Interviewer: The target is a MarR family transcriptional regulator from Micrococcales.

Its sequence is: MDAKNLHALDDAIHSFRIATQRPSYHRWILDGLGFDGGIASVRVLRAVARLTTDDGGPSIGRVAAELGVKHSTASRLIDNTVKGSLLVKSVCGDDKRHTRLSLSAQGDAVLEQATVRRRQVIAEATADWDDHDVTKLAELLHRLSFSIDERFVQS

The starting minibinder is: PKRGKDMTREEKEELAREWVKKLKKRRGRALTRGEKETLAFLFMYEYGINDFEEIFDIFKKVSR

Folding the sequences together gives this model.
């Protein structure tokens, strides 16, 4: 592997992360959604949706790991999202010592609208791209993300 | 390697089931919604399939 290619890829990933974490980008996504929560609530909703299995929704600890924050920070963000009626806490099965999280109908709607707005940004950013380039970028990003997850995701 | 246009729906399902089985074993648990979606995309790329609805439906079905 050429060291210049590794550096270029590392820099590209960093630049992309900066662009999608800008407050103005987040404000644009949130504008017009009709709720008074911040981007943190949308991040919680997305995490819960992604972490759900056929056996039910994730724990607070799993959400904390997904968001890359301390458990106490995740708990506060989750509580705010529950207060906004976007998220629901429930008891897991017949073992009542564990809380599980799911989206409310309103939470699903907010997440769906945020997703539509985010995809509008992507569509505009790639509007004049060759379709082959878009497909290749998506393929390579999925391969990279899966490889990193395989190494660092706990069973 | 076999291309997606040369595969029946049943062949796609059989291969997808193998992918899901391997990842479930690795994880020691049911797959998350995000994991199912990632596998579906990786599968489409591997076999050159462009019918997103078919493949997402297949992975949703075989992941149960």
């Amino acid at each position: 592997m050429d060291a210049k290619n590794l550096h270029a890829l590392d820099d590209a990933i960093h630049s992309f992360r900066i662009a999608t974490q800008r407050p103005s980008y987040h404000r644009w996504i949130l504008d017009g959604l009709g709720f008074d929560g911040g981007i943190a609530s949308v991040r919680v909703l997305r995490a819960v949706a992604r972490l759900t299995t056929d056996d039910g929704g994730p724990s607070i600890g799993r959400v904390a790991a997904e968001l890359g924050v301390k458990h106490s920070t995740a708990s506060r963000l989750i509580d705010n999202t529950v207060k906004g009626s976007l998220l629901v806490k429930s008891v897991c099965g017949d073992d009542k010592r564990h809380t599980r999280l799911s989206l409310s109908a309103q939470g699903d709607a907010v997440l769906e609208q945020a997703t539509v707005r985010r995809r509008q940004v992507i569509a505009e950013a790639t509007a004049d791209w060759d379709d082959h380039d878009v497909t290749k970028l998506a393929e390579l990003l999925h391969r990279l993300s899966f490889s990193i997850d395989e190494r660092f995701v706990q069973s | 390697p076999k291309r997606g246009k040369d595969m029946t729906r049943e062949e796609k399902e059989e291969l997808a089931r193998e992918w899901v089985k391997k990842l479930k074993k690795r994880r020691g648990r049911a797959l998350t919604r995000g994991e199912k979606e990632t596998l579906a995309f990786l599968f489409m790329y591997e076999y050159g399939i462009n019918d997103f609805e078919e493949i997402f439906d297949i992975f949703k079905k075989v992941s149960r």

Designer: Every structure here is a model, and every verdict on binding is a prediction drawn from that model, not a measurement.

Interviewer: The first round is T32F, in a binder loop. The threonine hydrogen-bonds to the backbone of target Arg50 and rests against target Leu51 and Thr53. How does phenylalanine do?

Designer: It outperforms the starting design in silico and becomes the current lead. The hydrogen bond goes, but the ring keeps the other contacts and reaches target Arg62, while binder Arg27 picks up target Val153. Broader packing probably outweighs the lost bond.

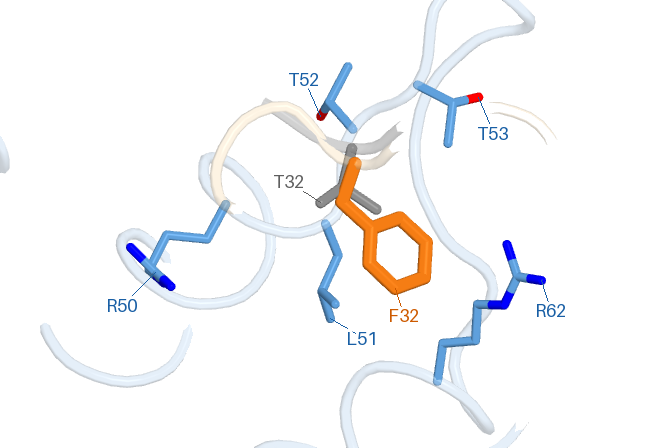
T32F beside target Arg50, Leu51, Thr53 and Arg62, with the old side chain gray, the new one orange and target residues blue. Only one of the repeated predictions is pictured each time, with dashes for its possible hydrogen bonds; a bond that most other predictions lack is treated as absent in the text.

Interviewer: In the binder's first helix, Arg26 forms a salt bridge with target Glu150. What happens with R26Y?

Designer: Predicted affinity decreases sharply, so arginine stays. Tyrosine lies against Glu150 and hydrogen-bonds to its backbone, but binder positions 26 and 27 both lose their salt bridges to it. That acidic side chain seems to need positive partners.

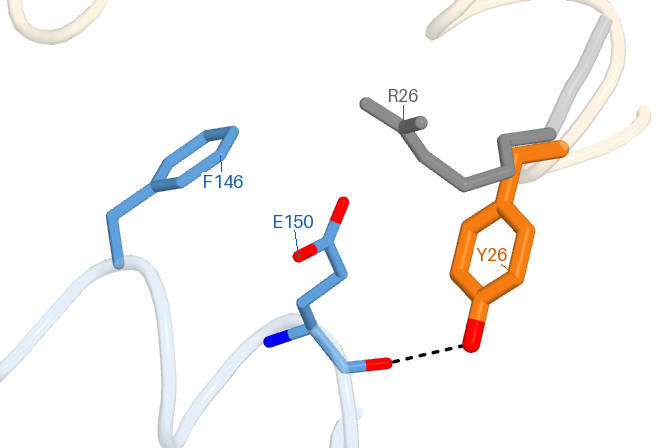
R26Y with target Phe146 and Glu150.

Interviewer: F32E replaces the ring that touches target Leu51, Thr53 and Arg62 with an acid. What follows?

Designer: It underperforms the current lead in silico and is dropped. Glutamate still touches Leu51 and Thr53 and forms a salt bridge with Arg62. Packing shifts elsewhere, with binder Thr38 gaining target Phe146 as binder Leu23 loses it. The charge pair apparently cannot replace a broad nonpolar face.

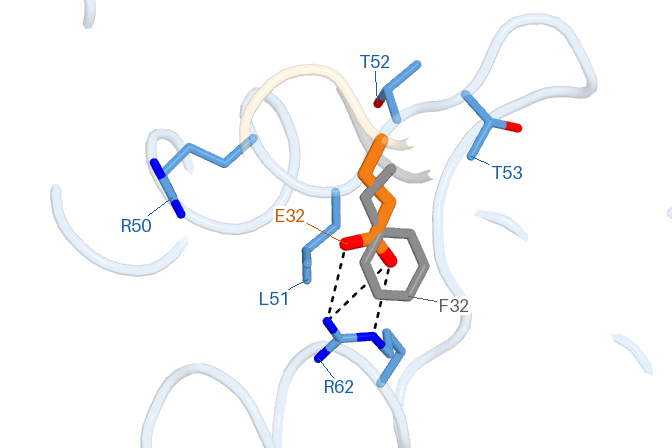
F32E among target Arg50, Leu51, Thr53 and Arg62.

Interviewer: Gly34, early in the binder's second helix, makes a backbone-to-backbone hydrogen bond with target Arg50. What does G34Y do?

Designer: Predicted affinity increases, and the mutation joins T32F in the current lead. The backbone bond survives, the ring settles against target Arg50 and Leu51, and the tyrosine hydrogen-bonds to target Asp149. Binder Thr38 also meets target Phe146. Tyrosine likely fills space that glycine leaves empty, linking two stretches of the target that are far apart in sequence.

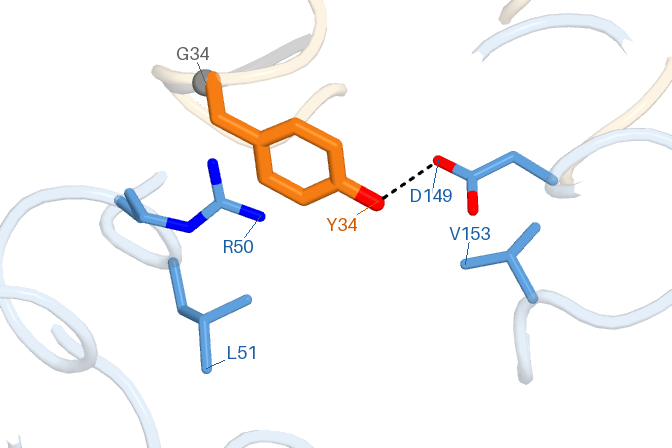
G34Y with target Arg50, Leu51, Asp149 and Val153.

Interviewer: And R26K, at the arginine paired with target Glu150?

Designer: Predicted affinity is about the same, and the current lead keeps arginine. Lysine makes the same salt bridge, which suggests that the charge matters more here than the shape of the group carrying it.

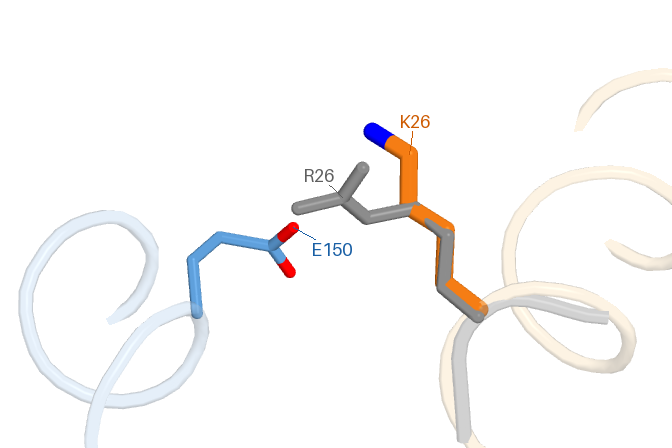
R26K next to target Glu150.

Interviewer: Binder Glu35, in the second helix, only grazes target Val153. How does E35L fare?

Designer: It underperforms by a wide margin in silico and is discarded. The variant has no reliable placement on the target, and so faint an original contact doesn't explain why.

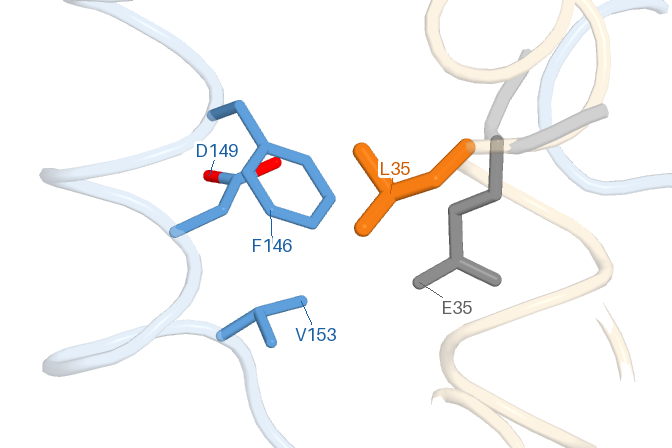
E35L laid onto the earlier design's pose, near target Phe146, Asp149 and Val153.

Interviewer: What about E54Y, in the binder's third helix, where the glutamate has no lasting contact with the target?

Designer: Predicted affinity holds level, and the mutation is not kept. Tyrosine finds no regular partner either, presumably because it lies too far from the interface.

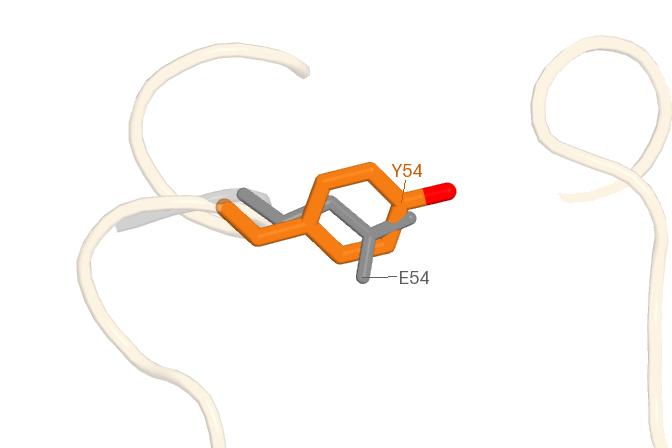
E54Y, with no target residue close enough to draw.

Interviewer: With binder Tyr34 in place, F32T restores the starting threonine where the ring meets target Leu51, Thr53 and Arg62. What is the result?

Designer: A large decrease in predicted affinity, so phenylalanine stays. Threonine touches target Arg50 and Leu51 but misses Thr53 and Arg62. Binder Arg33 loses its backbone bond to Arg50, and binder Arg27 and Arg29 let go of target Val153 and Ser155. New contacts from binder Thr38 and Phe41 don't compensate. The ring may help seat the whole loop.

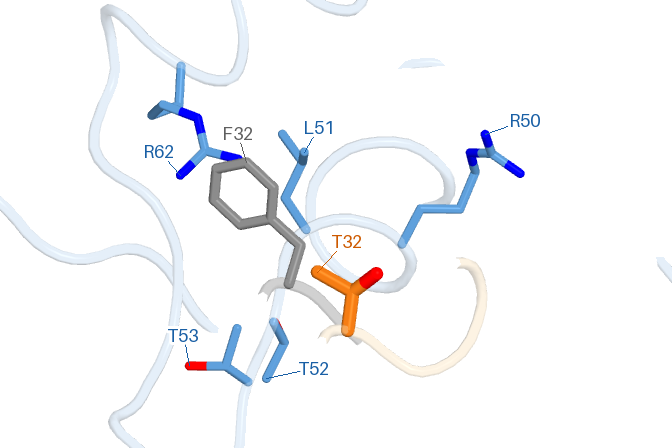
F32T beside target Arg50, Leu51, Thr53 and Arg62.

Interviewer: Leu42, in the binder's second helix, nestles against target His142, Arg143 and Phe146. What does L42V bring?

Designer: Predicted affinity decreases steeply, and leucine is retained. The model cannot settle on a bound arrangement. Valine is shorter and branches next to the backbone, so it may both fall short of this patch and suit the helix less well.

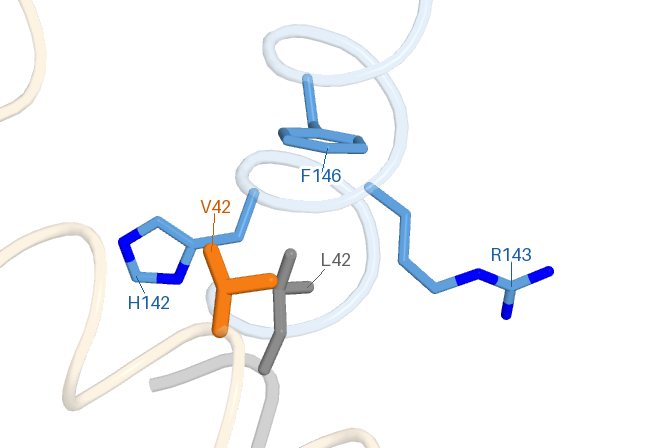
L42V laid onto the earlier design's pose, with target His142, Arg143 and Phe146.

Interviewer: Binder Arg29, in the loop, touches target Ser155 and sits near another positive charge, target Arg62. How does R29K compare?

Designer: It greatly underperforms the current lead in silico and is set aside. No dependable pose emerges. Lysine keeps the charge, so arginine's reach or flat end group may matter, but the contacts leave the cause open.

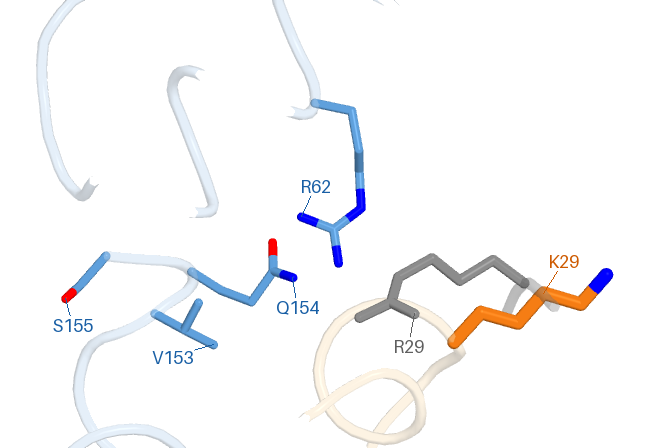
R29K with target Arg62, Val153, Gln154 and Ser155.

Interviewer: The next round is E46D, in the binder's second helix. The glutamate has no consistent target partner. What happens?

Designer: This variant outperforms in silico, so the current lead now carries T32F, G34Y and E46D. Aspartate forms a salt bridge with target Arg143. The charge is unchanged, so the shorter, less flexible side chain probably holds it in a better place.

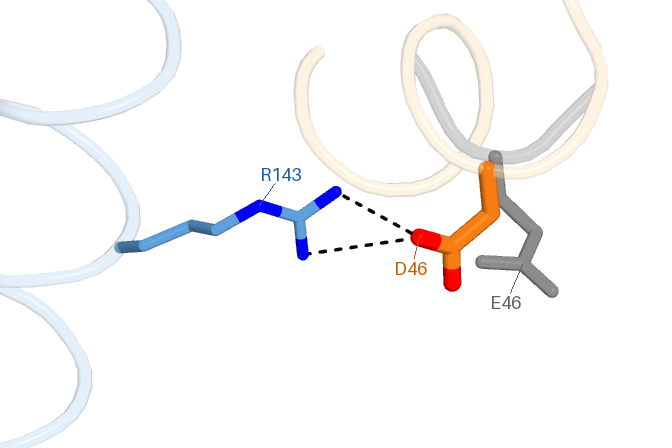
E46D next to target Arg143.

Interviewer: Its neighbor, binder Tyr45, lies against target Glu139 and His142 and hydrogen-bonds to the histidine. What about Y45I?

Designer: Predicted affinity decreases a great deal, and tyrosine remains. Isoleucine keeps only Glu139, losing both the packing and the bond with His142. Nonpolar bulk alone seems a poor substitute for a long ring with a polar tip.

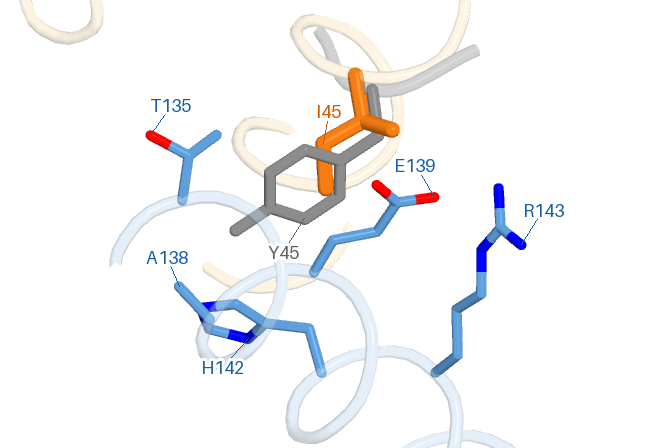
Y45I among target Ala138, Glu139, His142 and Arg143.

Interviewer: R26K comes up again, now alongside binder Asp46, with the arginine still paired to target Glu150. How does it go?

Designer: There is no appreciable change in predicted affinity, and arginine stays. Lysine rests against Glu150 and preserves the salt bridge, so either positive residue appears to serve.

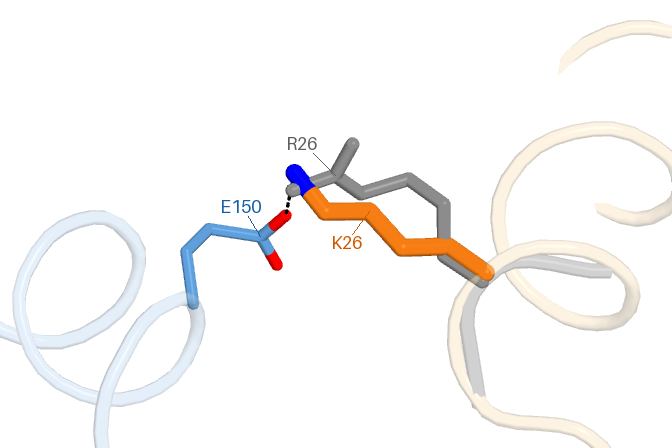
R26K and target Glu150.

Interviewer: Leu15, in the binder's first helix, makes no persistent target contact. What does L15I do?

Designer: It performs on a par with the current lead in silico and isn't adopted. Isoleucine also stays off the target, and the binder seems to tolerate the similar side chain.

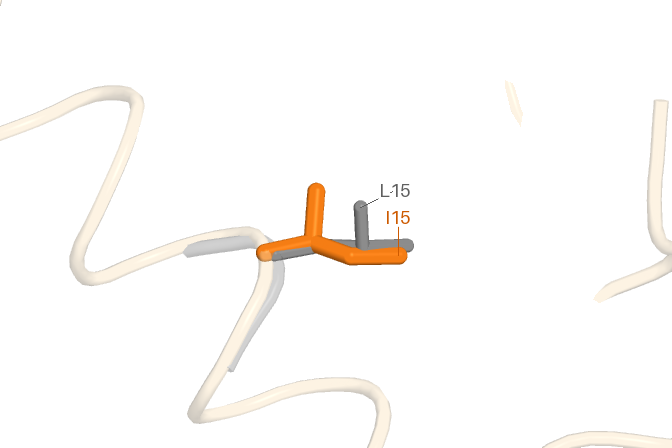
L15I, with no target residue within drawing range.

Interviewer: And E54Y on this newer lead, where that binder glutamate still has no regular partner on the target?

Designer: Predicted affinity is again essentially unchanged, so glutamate remains. The tyrosine stays out of the interface, where an added ring presumably has little to offer.

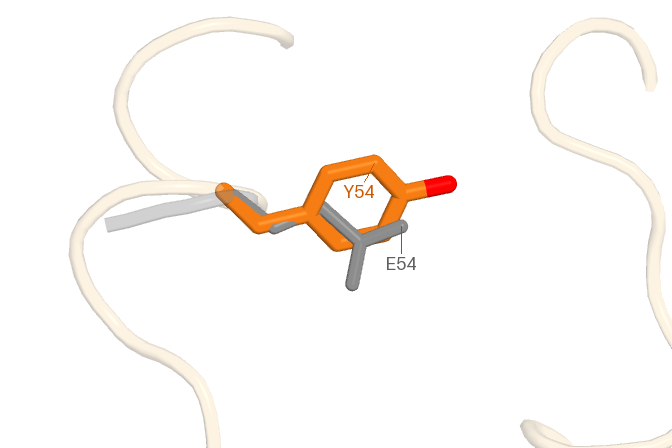
E54Y, without any target residue near enough to show.

Interviewer: E37K reverses a charge in the binder's second helix, at a glutamate with no stable target contact. What is the effect?

Designer: The two designs are about even in silico, and the current lead stands. Lysine ends up near target Arg119, also positive, at no evident cost. Perhaps water screens the repulsion.

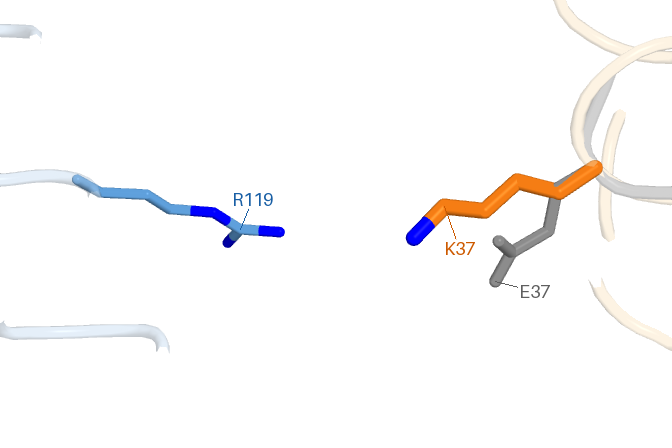
E37K near target Arg119.

Interviewer: K25E makes the opposite reversal in the binder's first helix, where the lysine has no sustained target contact. How does that turn out?

Designer: Predicted affinity stays about where it is, and lysine is kept. Glutamate doesn't engage the target either. Charge seems to matter much less here than at binder position 26 next door.

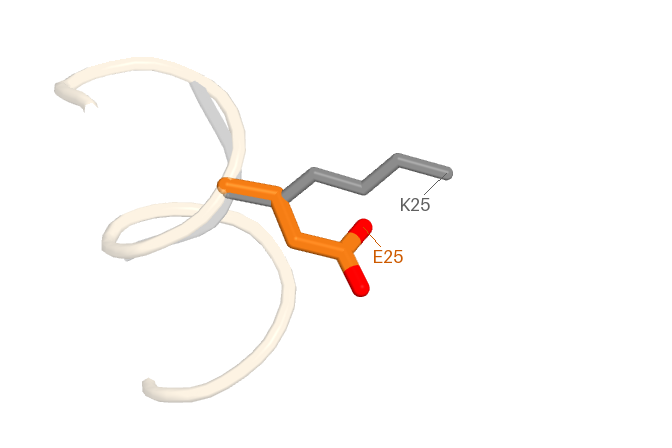
K25E, with no target residue close enough to appear.

Interviewer: F32T returns, this time with binder Asp46 present. The ring still covers target Leu51, Thr53 and Arg62. What does the prediction say?

Designer: The variant underperforms heavily in silico and is dropped. Threonine hydrogen-bonds to the backbone of target Arg50 but packs only against Leu51. Binder Arg29 loses target Ser155, binder Arg33 its backbone bond to Arg50, and binder Tyr34 its contact with Leu51. Again, phenylalanine appears to support its neighbors.

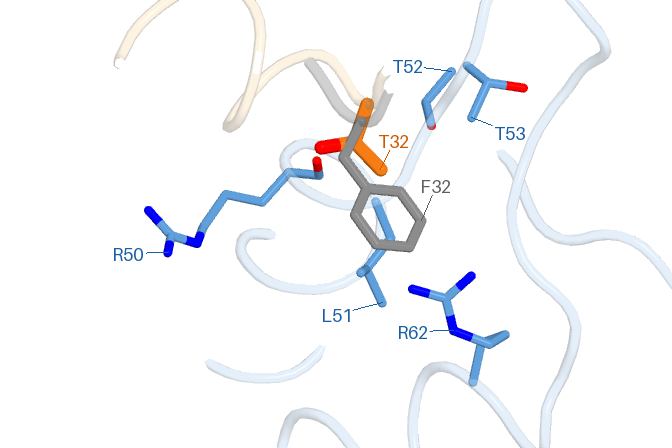
F32T with target Arg50, Leu51, Thr53 and Arg62.

Interviewer: Phe41, in the binder's second helix, leans on target His142. What comes of F41V?

Designer: Predicted affinity decreases markedly, so phenylalanine stays. Valine still touches His142, but binder Tyr45 loses its hold on that histidine and hydrogen-bonds to target Lys136 instead, and binder Leu42 loses target Phe146. A new bond from binder Thr38 to His142 doesn't make up for this. The larger ring probably keeps the helix aligned on the target.

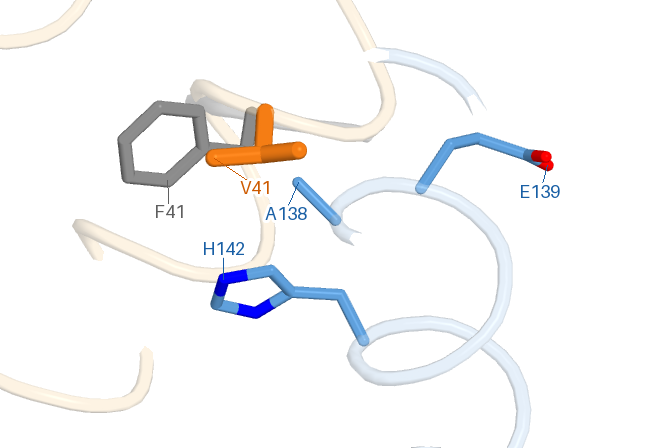
F41V beside target Ala138, Glu139 and His142.

Interviewer: Which design comes out best overall?

Designer: The one carrying T32F, G34Y and E46D. It far outperforms the start in silico, and its interface is modeled with confidence.

Its sequence is: PKRGKDMTREEKEELAREWVKKLKKRRGRALFRYEKETLAFLFMYDYGINDFEEIFDIFKKVSR

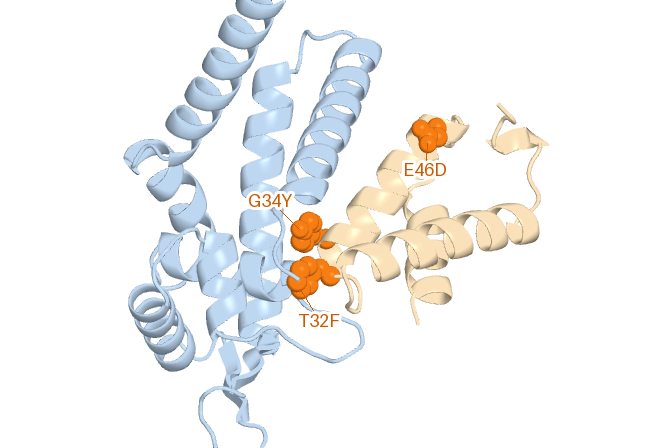
The whole final complex, with the target pale blue, the binder pale orange and the side chains from T32F, G34Y and E46D as orange spheres.

Interviewer: So what does this target want from a binder?

Designer: The predictions favor aromatic side chains around target Arg50 to Thr53. Binder Phe32 spreads across Leu51 and Thr53 to target Arg62, and binder Tyr34 connects Arg50 and Leu51 with target Asp149. Backbone hydrogen bonds from binder positions 33 and 34 accompany that packing.

Along the target helix bearing His142 and Phe146, they favor large side chains on the binder: a ring at 41, leucine at 42 and tyrosine at 45. They also favor matched charges, with arginine or lysine at binder position 26 for target Glu150, and aspartate at binder position 46 for target Arg143.

They argue against smaller, beta-branched residues at binder positions 32, 41, 42 and 45, an acid at 32, and giving up the positive charge at 26. They also favor keeping binder Arg29 and Glu35, despite their modest contacts. The mutations tried at binder positions 15, 25, 37 and 54 make little predicted difference.